# Editing an antibody Fv against a protein adenylyltransferase

The target is a protein adenylyltransferase, or possibly one domain of it: MDALSLLREHEPELKKRFSVAKIGIFGSFSRREERLDSDVDILVTFQEGKKTFDNFMGTKFYLEDLFQRKVDLVTDAALKPLIREPILQEVVYA

The starting binder is an antibody Fv: VH: QVQLVQSGAEVKKPGASVKVSCKASGYTFTKHAINWVRQAPGQGLEWMGEIMPLVAYTYYDEKFQGRVTMTRDTSISTAYMELSRLRSDDTAVYYCARSTGHILGSLGYWGQGTTVTVSS VL: DIQMTQSPSFLSASVGDRVTITCRASQSIHSNLAWYQQKPEKAPKRLIYKASKLDSGVPSRFSGSGSGTEFTLTISSLQPEDFATYYCQQRYNGTATFGQGTKLEIK

Here is the predicted structure of the unmutated complex.
Amino acid sequence: MDALSLLREHEPELKKRFSVAKIGIFGSFSRREERLDSDVDILVTFQEGKKTFDNFMGTKFYLEDLFQRKVDLVTDAALKPLIREPILQEVVYA
Amino acid sequence: QVQLVQSGAEVKKPGASVKVSCKASGYTFTKHAINWVRQAPGQGLEWMGEIMPLVAYTYYDEKFQGRVTMTRDTSISTAYMELSRLRSDDTAVYYCARSTGHILGSLGYWGQGTTVTVSS
Amino acid sequence: DIQMTQSPSFLSASVGDRVTITCRASQSIHSNLAWYQQKPEKAPKRLIYKASKLDSGVPSRFSGSGSGTEFTLTISSLQPEDFATYYCQQRYNGTATFGQGTKLEIK
Repeated sequence: MDALSLLREHEPELKKRFSVAKIGIFGSFSRREERLDSDVDILVTFQEGKKTFDNFMGTKFYLEDLFQRKVDLVTDAALKPLIREPILQEVVYA
Repeated sequence: QVQLVQSGAEVKKPGASVKVSCKASGYTFTKHAINWVRQAPGQGLEWMGEIMPLVAYTYYDEKFQGRVTMTRDTSISTAYMELSRLRSDDTAVYYCARSTGHILGSLGYWGQGTTVTVSS
Repeated sequence: DIQMTQSPSFLSASVGDRVTITCRASQSIHSNLAWYQQKPEKAPKRLIYKASKLDSGVPSRFSGSGSGTEFTLTISSLQPEDFATYYCQQRYNGTATFGQGTKLEIK
């Protein structure tokens, strides 16, 4: 819950600074099963034409600072076919 | 030990530009943003912006948008701040400081400051 | 924008006194607040980060407390070297905002 609440609070800044269109949490943090050392799994979509290395890495750095742990940042297009639908059903968007 | 060493004092005329350097050592330069903070004589601290050296990401305070440019050279672990179209009220000490995080967090390490004097 | 207001702006105290400086944010910043000490002609030095965590090498007479919108820096027994200007600073999101400062002078 803390991770999702933080993500929602900061979504406007992520949209402004990094051209994020949609952002959500999945994996152990979305299920409230995280350990002390669990990475935060984040699914992101950027505005059209704004999926750049700078925007991707800036989003990752911002979220790692926000969550004080490693963030696994994934775009929709990077989801492998076998795991795509389970992740999309699991994700909780900001 | 983290150390930030800045370039020396500058005297400029109105309308000119100034470029201040900040050489970092004692940590992985590309993993932490360098922030720039200025202080006019007798005044408080004023945050100007930051650069994250890994990707040349910059974010400027709106007051300086259009006049400030922050750059870096990762080969020499050095950040730069350039302020253009100088006016007398840009007279200040300019500090570089390192973020605790990548691009967020407080400023745990500071350079010694660079005095910039703008006078006609 | 998040505004930071310090009080008092000016404080006169004696060695040995307990002093308290307050910083208020215009919106919740959770614990994303730092305290800095600055002496004349010197760079600021961080004392406290994350509202209450003492920076390395800072004497234990310094302490910070608070969360949300109201924060306090306390010096439990003022020493001669503590006469300086103190700043709070938020870093909740992308921008950093300093308070206007509190000048602490000897009485």

Binder residues carry the prefix H: for the heavy chain or L: for the light chain, and target residues have no prefix. Numbering is sequential along each chain and follows no antibody scheme. All structures and binding outcomes here are computed predictions, not measurements.

The site is a helical surface that mixes hydrophobic and charged side chains. In CDR-H2, H:M52 and H:L54 rest on F61, H:V55 meets F53 and M57, and H:E50, H:Y57 and H:Y59 gather around R17. In CDR-H3, H:H102, H:I103 and H:L104 cover F61 and Y62 and make backbone hydrogen bonds to D65. The light chain reaches E9, H10 and E13.

Each mutant is made from, and compared with, the best design so far, called the template.

## CDR-H3 beside Y62 and D65

Predicted affinity for the target after H:L104S is reduced. Leucine lies against Y62 and D65 and makes a backbone hydrogen bond to D65. Serine keeps only the Y62 contact, and a new hydrogen bond from H:H102 to D65 apparently does not make up the difference.

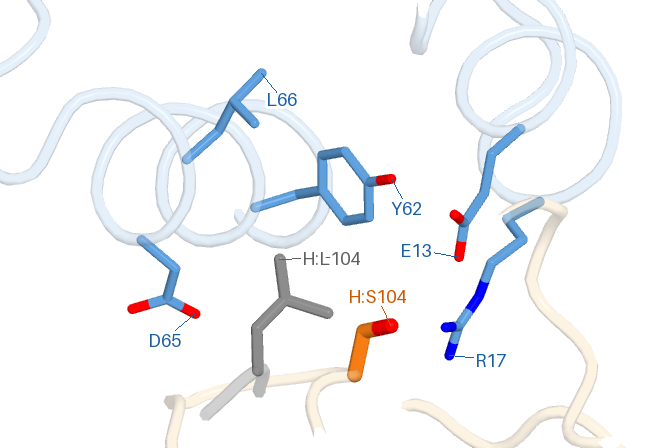
H:L104S is shown with the old side chain in gray, the new one in orange, and target residues E13, R17, Y62, D65 and L66 in blue. Each close-up shows one of several predicted models, with close polar atoms joined by dashes; only those that persist from model to model count as bonds in the text.

In the modelled complex, H:L104N is an affinity-reducing edit. Asparagine finds a hydrogen bond to R17 but gives up the leucine's contacts, and H:H102 and H:I103 also lose their backbone bonds to D65. Both polar replacements suggest that a hydrophobic side chain here helps seat the loop against D65. The template keeps leucine.

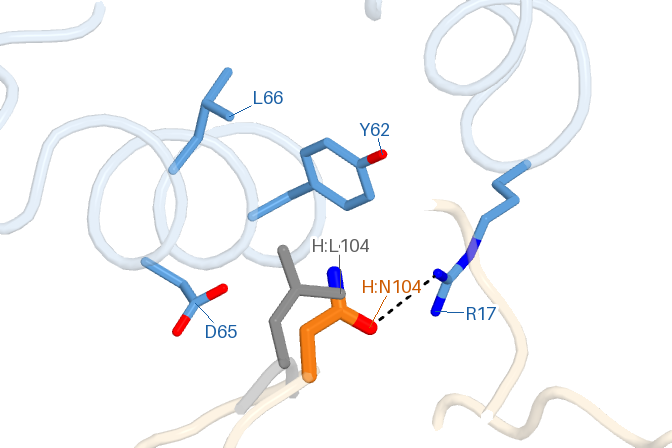
H:L104N is shown with target residues R17, Y62, D65 and L66.

## CDR-H2 and CDR-L3 around E13 and R17

In silico, the affinity of the H:Y59D mutant is on par with the template's. Tyrosine packing against R17 gives way to a salt bridge, while L:H30 gains contact with E9 and L:N93 a backbone hydrogen bond to R17. The charge pair may only repay the lost packing and the cost of stripping water from a carboxylate. The edit is not carried forward.

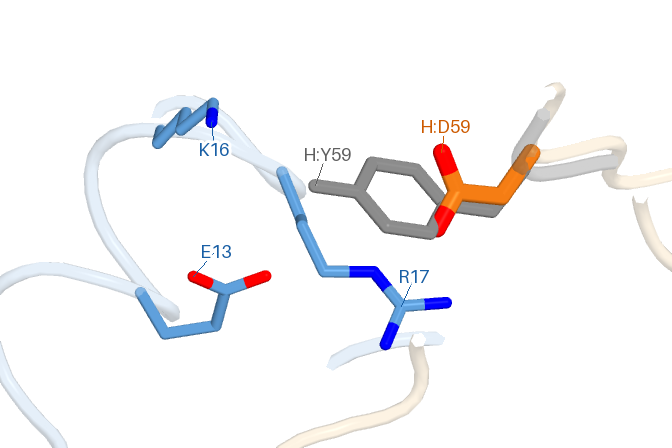
H:Y59D is shown with target residues E13, K16 and R17.

Computed affinity after L:A96S is essentially unchanged. Neither alanine nor serine makes lasting contact with the target from this CDR-L3 position. Elsewhere, H:I103 meets G58 and L:G94 gains a backbone hydrogen bond to E13, without evident benefit. Alanine stays.

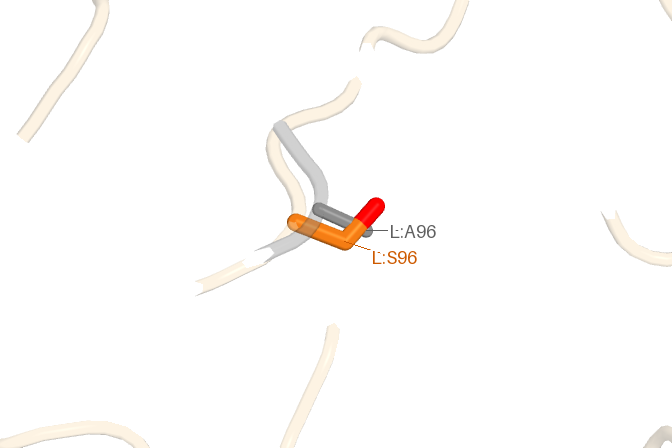
L:A96S is shown with no target residue near enough to be drawn.

For the bound Fv, L:G94R is predicted to be an affinity-reducing edit. Glycine only grazes E13, R17 and Y62, and arginine does no more than brush E13, R17 and F18. Meanwhile, R17 loses its salt bridge to H:E50 and its hydrogen bond and packing with H:Y57. A bulky positive side chain probably disturbs the like-charged R17, and the edit is dropped.

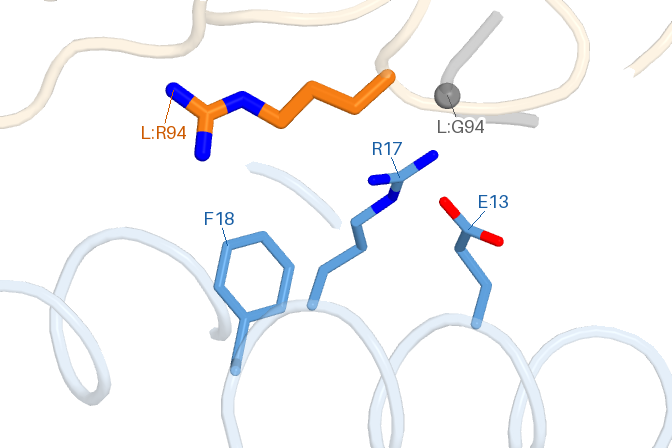
L:G94R is shown with target residues E13, R17 and F18.

In silico, the affinity of the L:G94S mutant improves over the template's. Where glycine made only glancing contact, serine hydrogen-bonds to E13 and R17, lies against R17 and adds a backbone bond to E13, although L:N93 loses its packing on E13. A small hydroxyl side chain can both donate and accept hydrogen bonds, which may suit a place between an acid and a base. This mutant becomes the template.

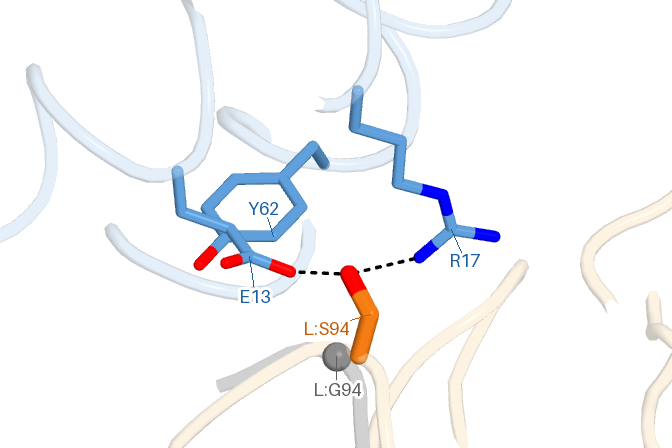
L:G94S is shown with target residues E13, R17 and Y62.

Predicted affinity after L:N93G is sharply reduced. In this template the asparagine only skims E13 and Y62, and glycine likewise skims E13 and R17, so direct contacts explain little. The neighboring L:S94 trades its side-chain hydrogen bond and packing with R17 for a backbone bond to R17 and packing against E13. Asparagine may help hold the shape of CDR-L3, and it is retained.

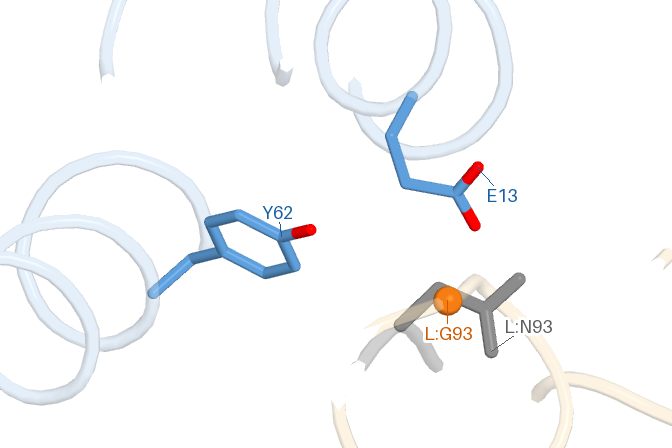
L:N93G is shown with target residues E13 and Y62.

In the modelled complex, H:Y59N is an affinity-enhancing edit. Asparagine still lies against R17, as tyrosine did, and adds a hydrogen bond to it. H:I103 gains contact with G58 and L:N93 returns to E13. Lost are the H:E50 salt bridge, the bond from H:Y57 to the R17 backbone, and the backbone bond between L:S94 and E13. A neutral amide may engage R17 at a lower desolvation cost than aspartate, though so many shifts leave the cause uncertain. The template now carries L:G94S and H:Y59N.

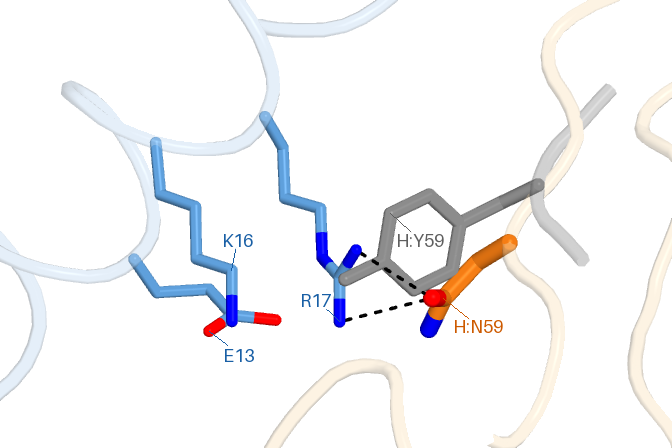
H:Y59N is shown with target residues E13, K16 and R17.

## CDR-H2 at F61 and CDR-L3 at E13

In silico, the affinity of the H:L54D mutant falls far below the template's. Aspartate sits against F61 as leucine did, while H:I103 loses contact with G58. The likely penalty is a negative charge pressed onto a nonpolar ring, with no partner to replace its water. The template is unchanged.

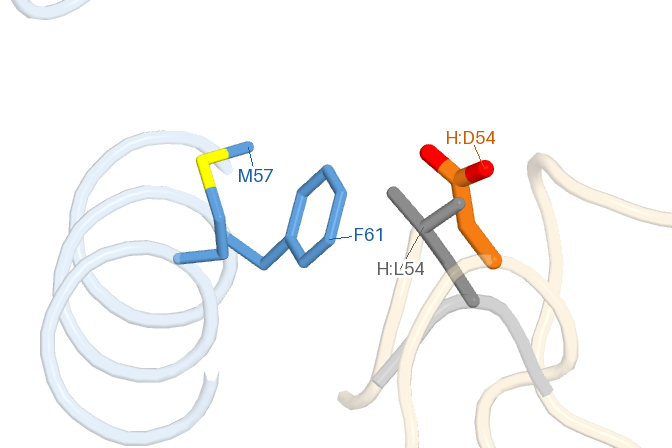
H:L54D is shown with target residues M57 and F61.

Computed affinity after H:L54I is reduced. Isoleucine also rests on F61 and nothing else shifts, so the contacts do not explain the decline. Branching next to the backbone may fit this part of the loop poorly. The edit is set aside.

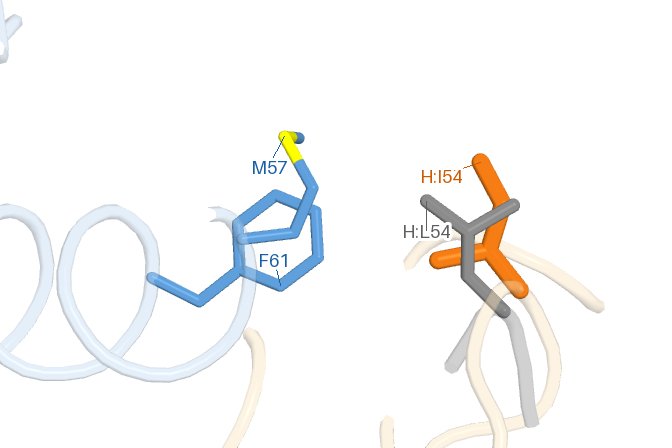
H:L54I is shown with target residues M57 and F61.

For the bound Fv, L:N93S is predicted to be a strongly affinity-reducing edit. Asparagine lies against E13 in this template, whereas serine has no lasting target contact. H:I103 also leaves G58, although L:Y92 gains a hydrogen bond to H10. Like glycine, serine may be too short to support the loop as asparagine does, and it is not adopted.

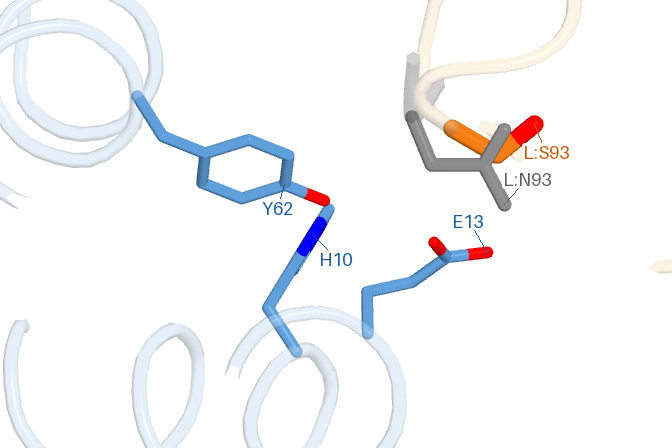
L:N93S is shown with target residues H10, E13 and Y62.

In silico, the affinity of the H:L54G mutant rises above the template's. The leucine's contact with F61 disappears, and glycine only grazes F53. Around it, H:A56 settles against D54 and H:I103 against F18, while H:V55 loses its packing on F53 and H:N59 its packing on R17. Glycine may let CDR-H2 take a shape that leucine, isoleucine and aspartate hinder, so that its neighbors fit better. H:L54G joins the template.

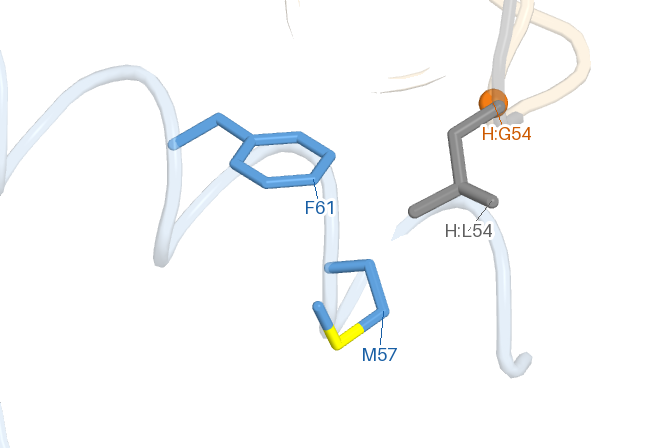
H:L54G is shown with target residues M57 and F61.

## CDR-H3 near D65 and CDR-L3 near H10

Predicted affinity after H:G101H is reduced. Glycine scarcely reaches D65, whereas histidine lies against D65 and Q68 and hydrogen-bonds to Q68. However, H:I103 comes away from F18 and G58, and L:H30 loses its packing on E9. The new polar contacts seem to cost better packing elsewhere, and glycine stays.

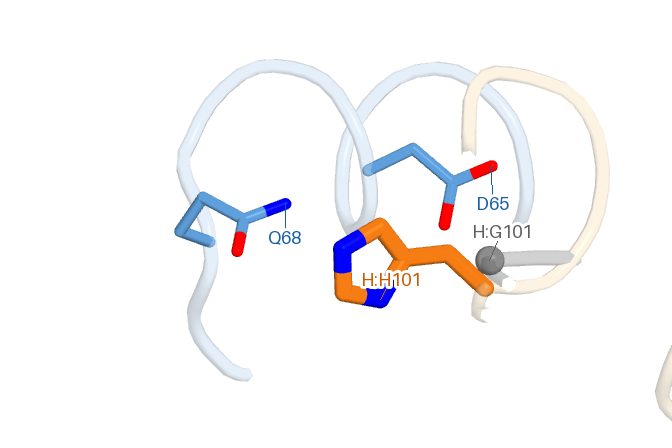
H:G101H is shown with target residues D65 and Q68.

In the modelled complex, L:N93H is an affinity-reducing edit. The asparagine's packing against E13 gives way to faint contacts with H10, E13 and Y62. Again H:I103 leaves F18 and G58, and L:H30 loses its packing on E9. With smaller and larger replacements both disfavored, the position appears to need asparagine's particular size and polarity, and the template keeps it.

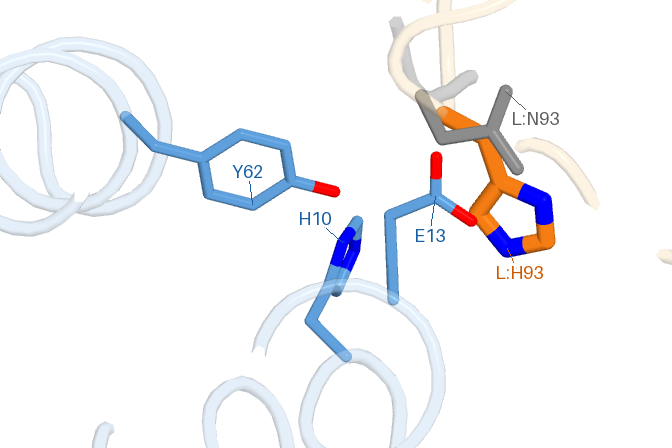
L:N93H is shown with target residues H10, E13 and Y62.

## CDR-H2 between R17, F18 and D54

In silico, the affinity of the H:Y57H mutant declines relative to the template's. Histidine keeps the tyrosine's contacts with R17 and F18, and both the H:E50 salt bridge and the L:S94 backbone bond to E13 return. But H:A56 loses its packing and backbone hydrogen bond with D54, and H:N59 its hydrogen bond to R17. The larger tyrosine ring may position these neighbors, and it remains in place.

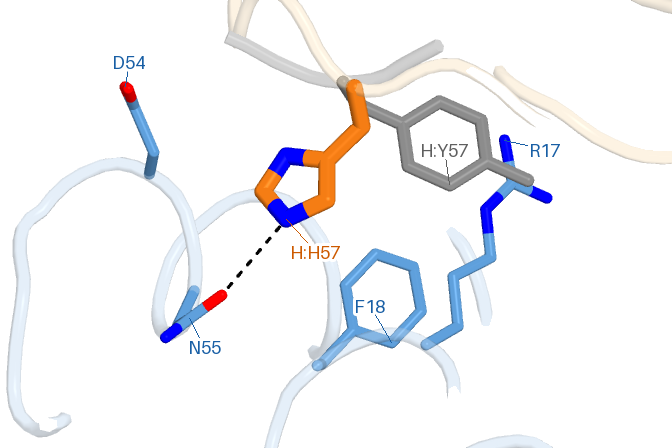
H:Y57H is shown with target residues R17, F18, D54 and N55.

Computed affinity after H:Y57M is reduced. Methionine keeps the F18 contact but exchanges R17 for D54. The H:E50 salt bridge returns, H:N59 lies against R17 and H:I103 meets Y62. Yet the H:A56 contacts and the H:N59 hydrogen bond vanish, as they did with histidine, which supports an organizing role for tyrosine. The edit is not kept.

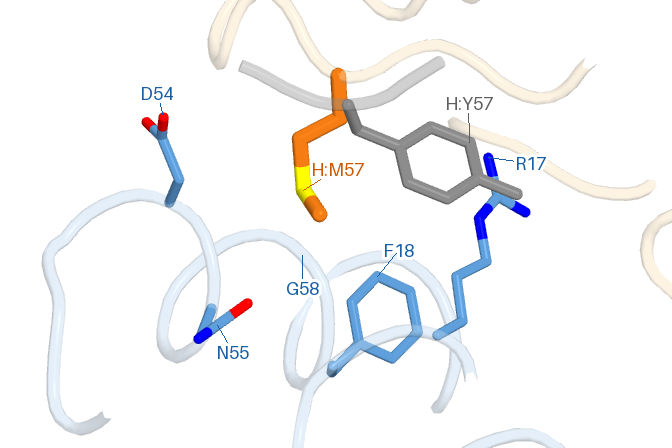
H:Y57M is shown with target residues R17, F18, D54, N55 and G58.

## The interface as a whole

The best design combines L:G94S, H:Y59N and H:L54G. It is predicted to bind far better than the starting Fv, and its interface is modelled with confidence.

Its sequence is: VH: QVQLVQSGAEVKKPGASVKVSCKASGYTFTKHAINWVRQAPGQGLEWMGEIMPGVAYTNYDEKFQGRVTMTRDTSISTAYMELSRLRSDDTAVYYCARSTGHILGSLGYWGQGTTVTVSS VL: DIQMTQSPSFLSASVGDRVTITCRASQSIHSNLAWYQQKPEKAPKRLIYKASKLDSGVPSRFSGSGSGTEFTLTISSLQPEDFATYYCQQRYNSTATFGQGTKLEIK

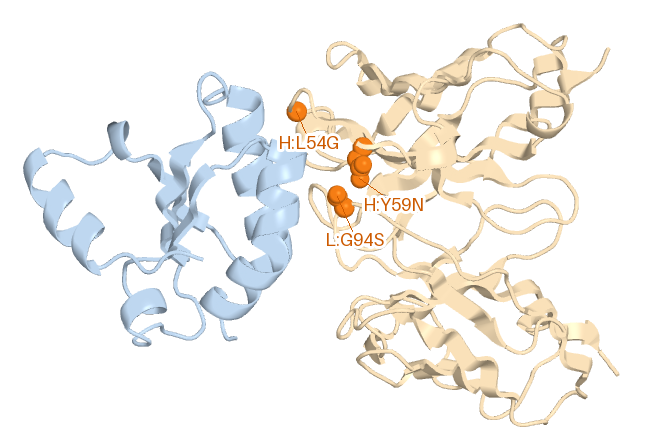
The final complex is shown with the target in pale blue, the binder in pale orange, and the side chains that differ from the start as orange spheres.

The predictions favor a binder that covers the target's aromatic residues with nonpolar side chains and meets its charges largely through hydrogen bonds. In CDR-H3, H:H102, H:I103 and H:L104 hold D65 through backbone bonds. H:I103 covers F18, G58 and F61, and H:L104, against Y62, is preferred to polar replacements. Glycine is preferred to histidine at H:101.

In CDR-H2, H:M52 covers F61 while H:V55 and H:A56 meet D54. The predictions favor glycine at H:54, tyrosine at H:57 against R17 and F18, and a neutral amide at H:59 to bond with R17. In the light chain, L:H30 and L:Y92 hydrogen-bond to E9, and the preferences are asparagine at L:93 and a small hydroxyl side chain at L:94, bridging E13 and R17.

The edits most worth avoiding, by these predictions, are aspartate beside F61 at H:54 and a shorter side chain at L:93. Arginine next to R17 at L:94 is also disfavored. An added hydrogen bond or salt bridge is no assurance of better predicted binding, so each edit is best judged together with the contacts its neighbors gain and lose.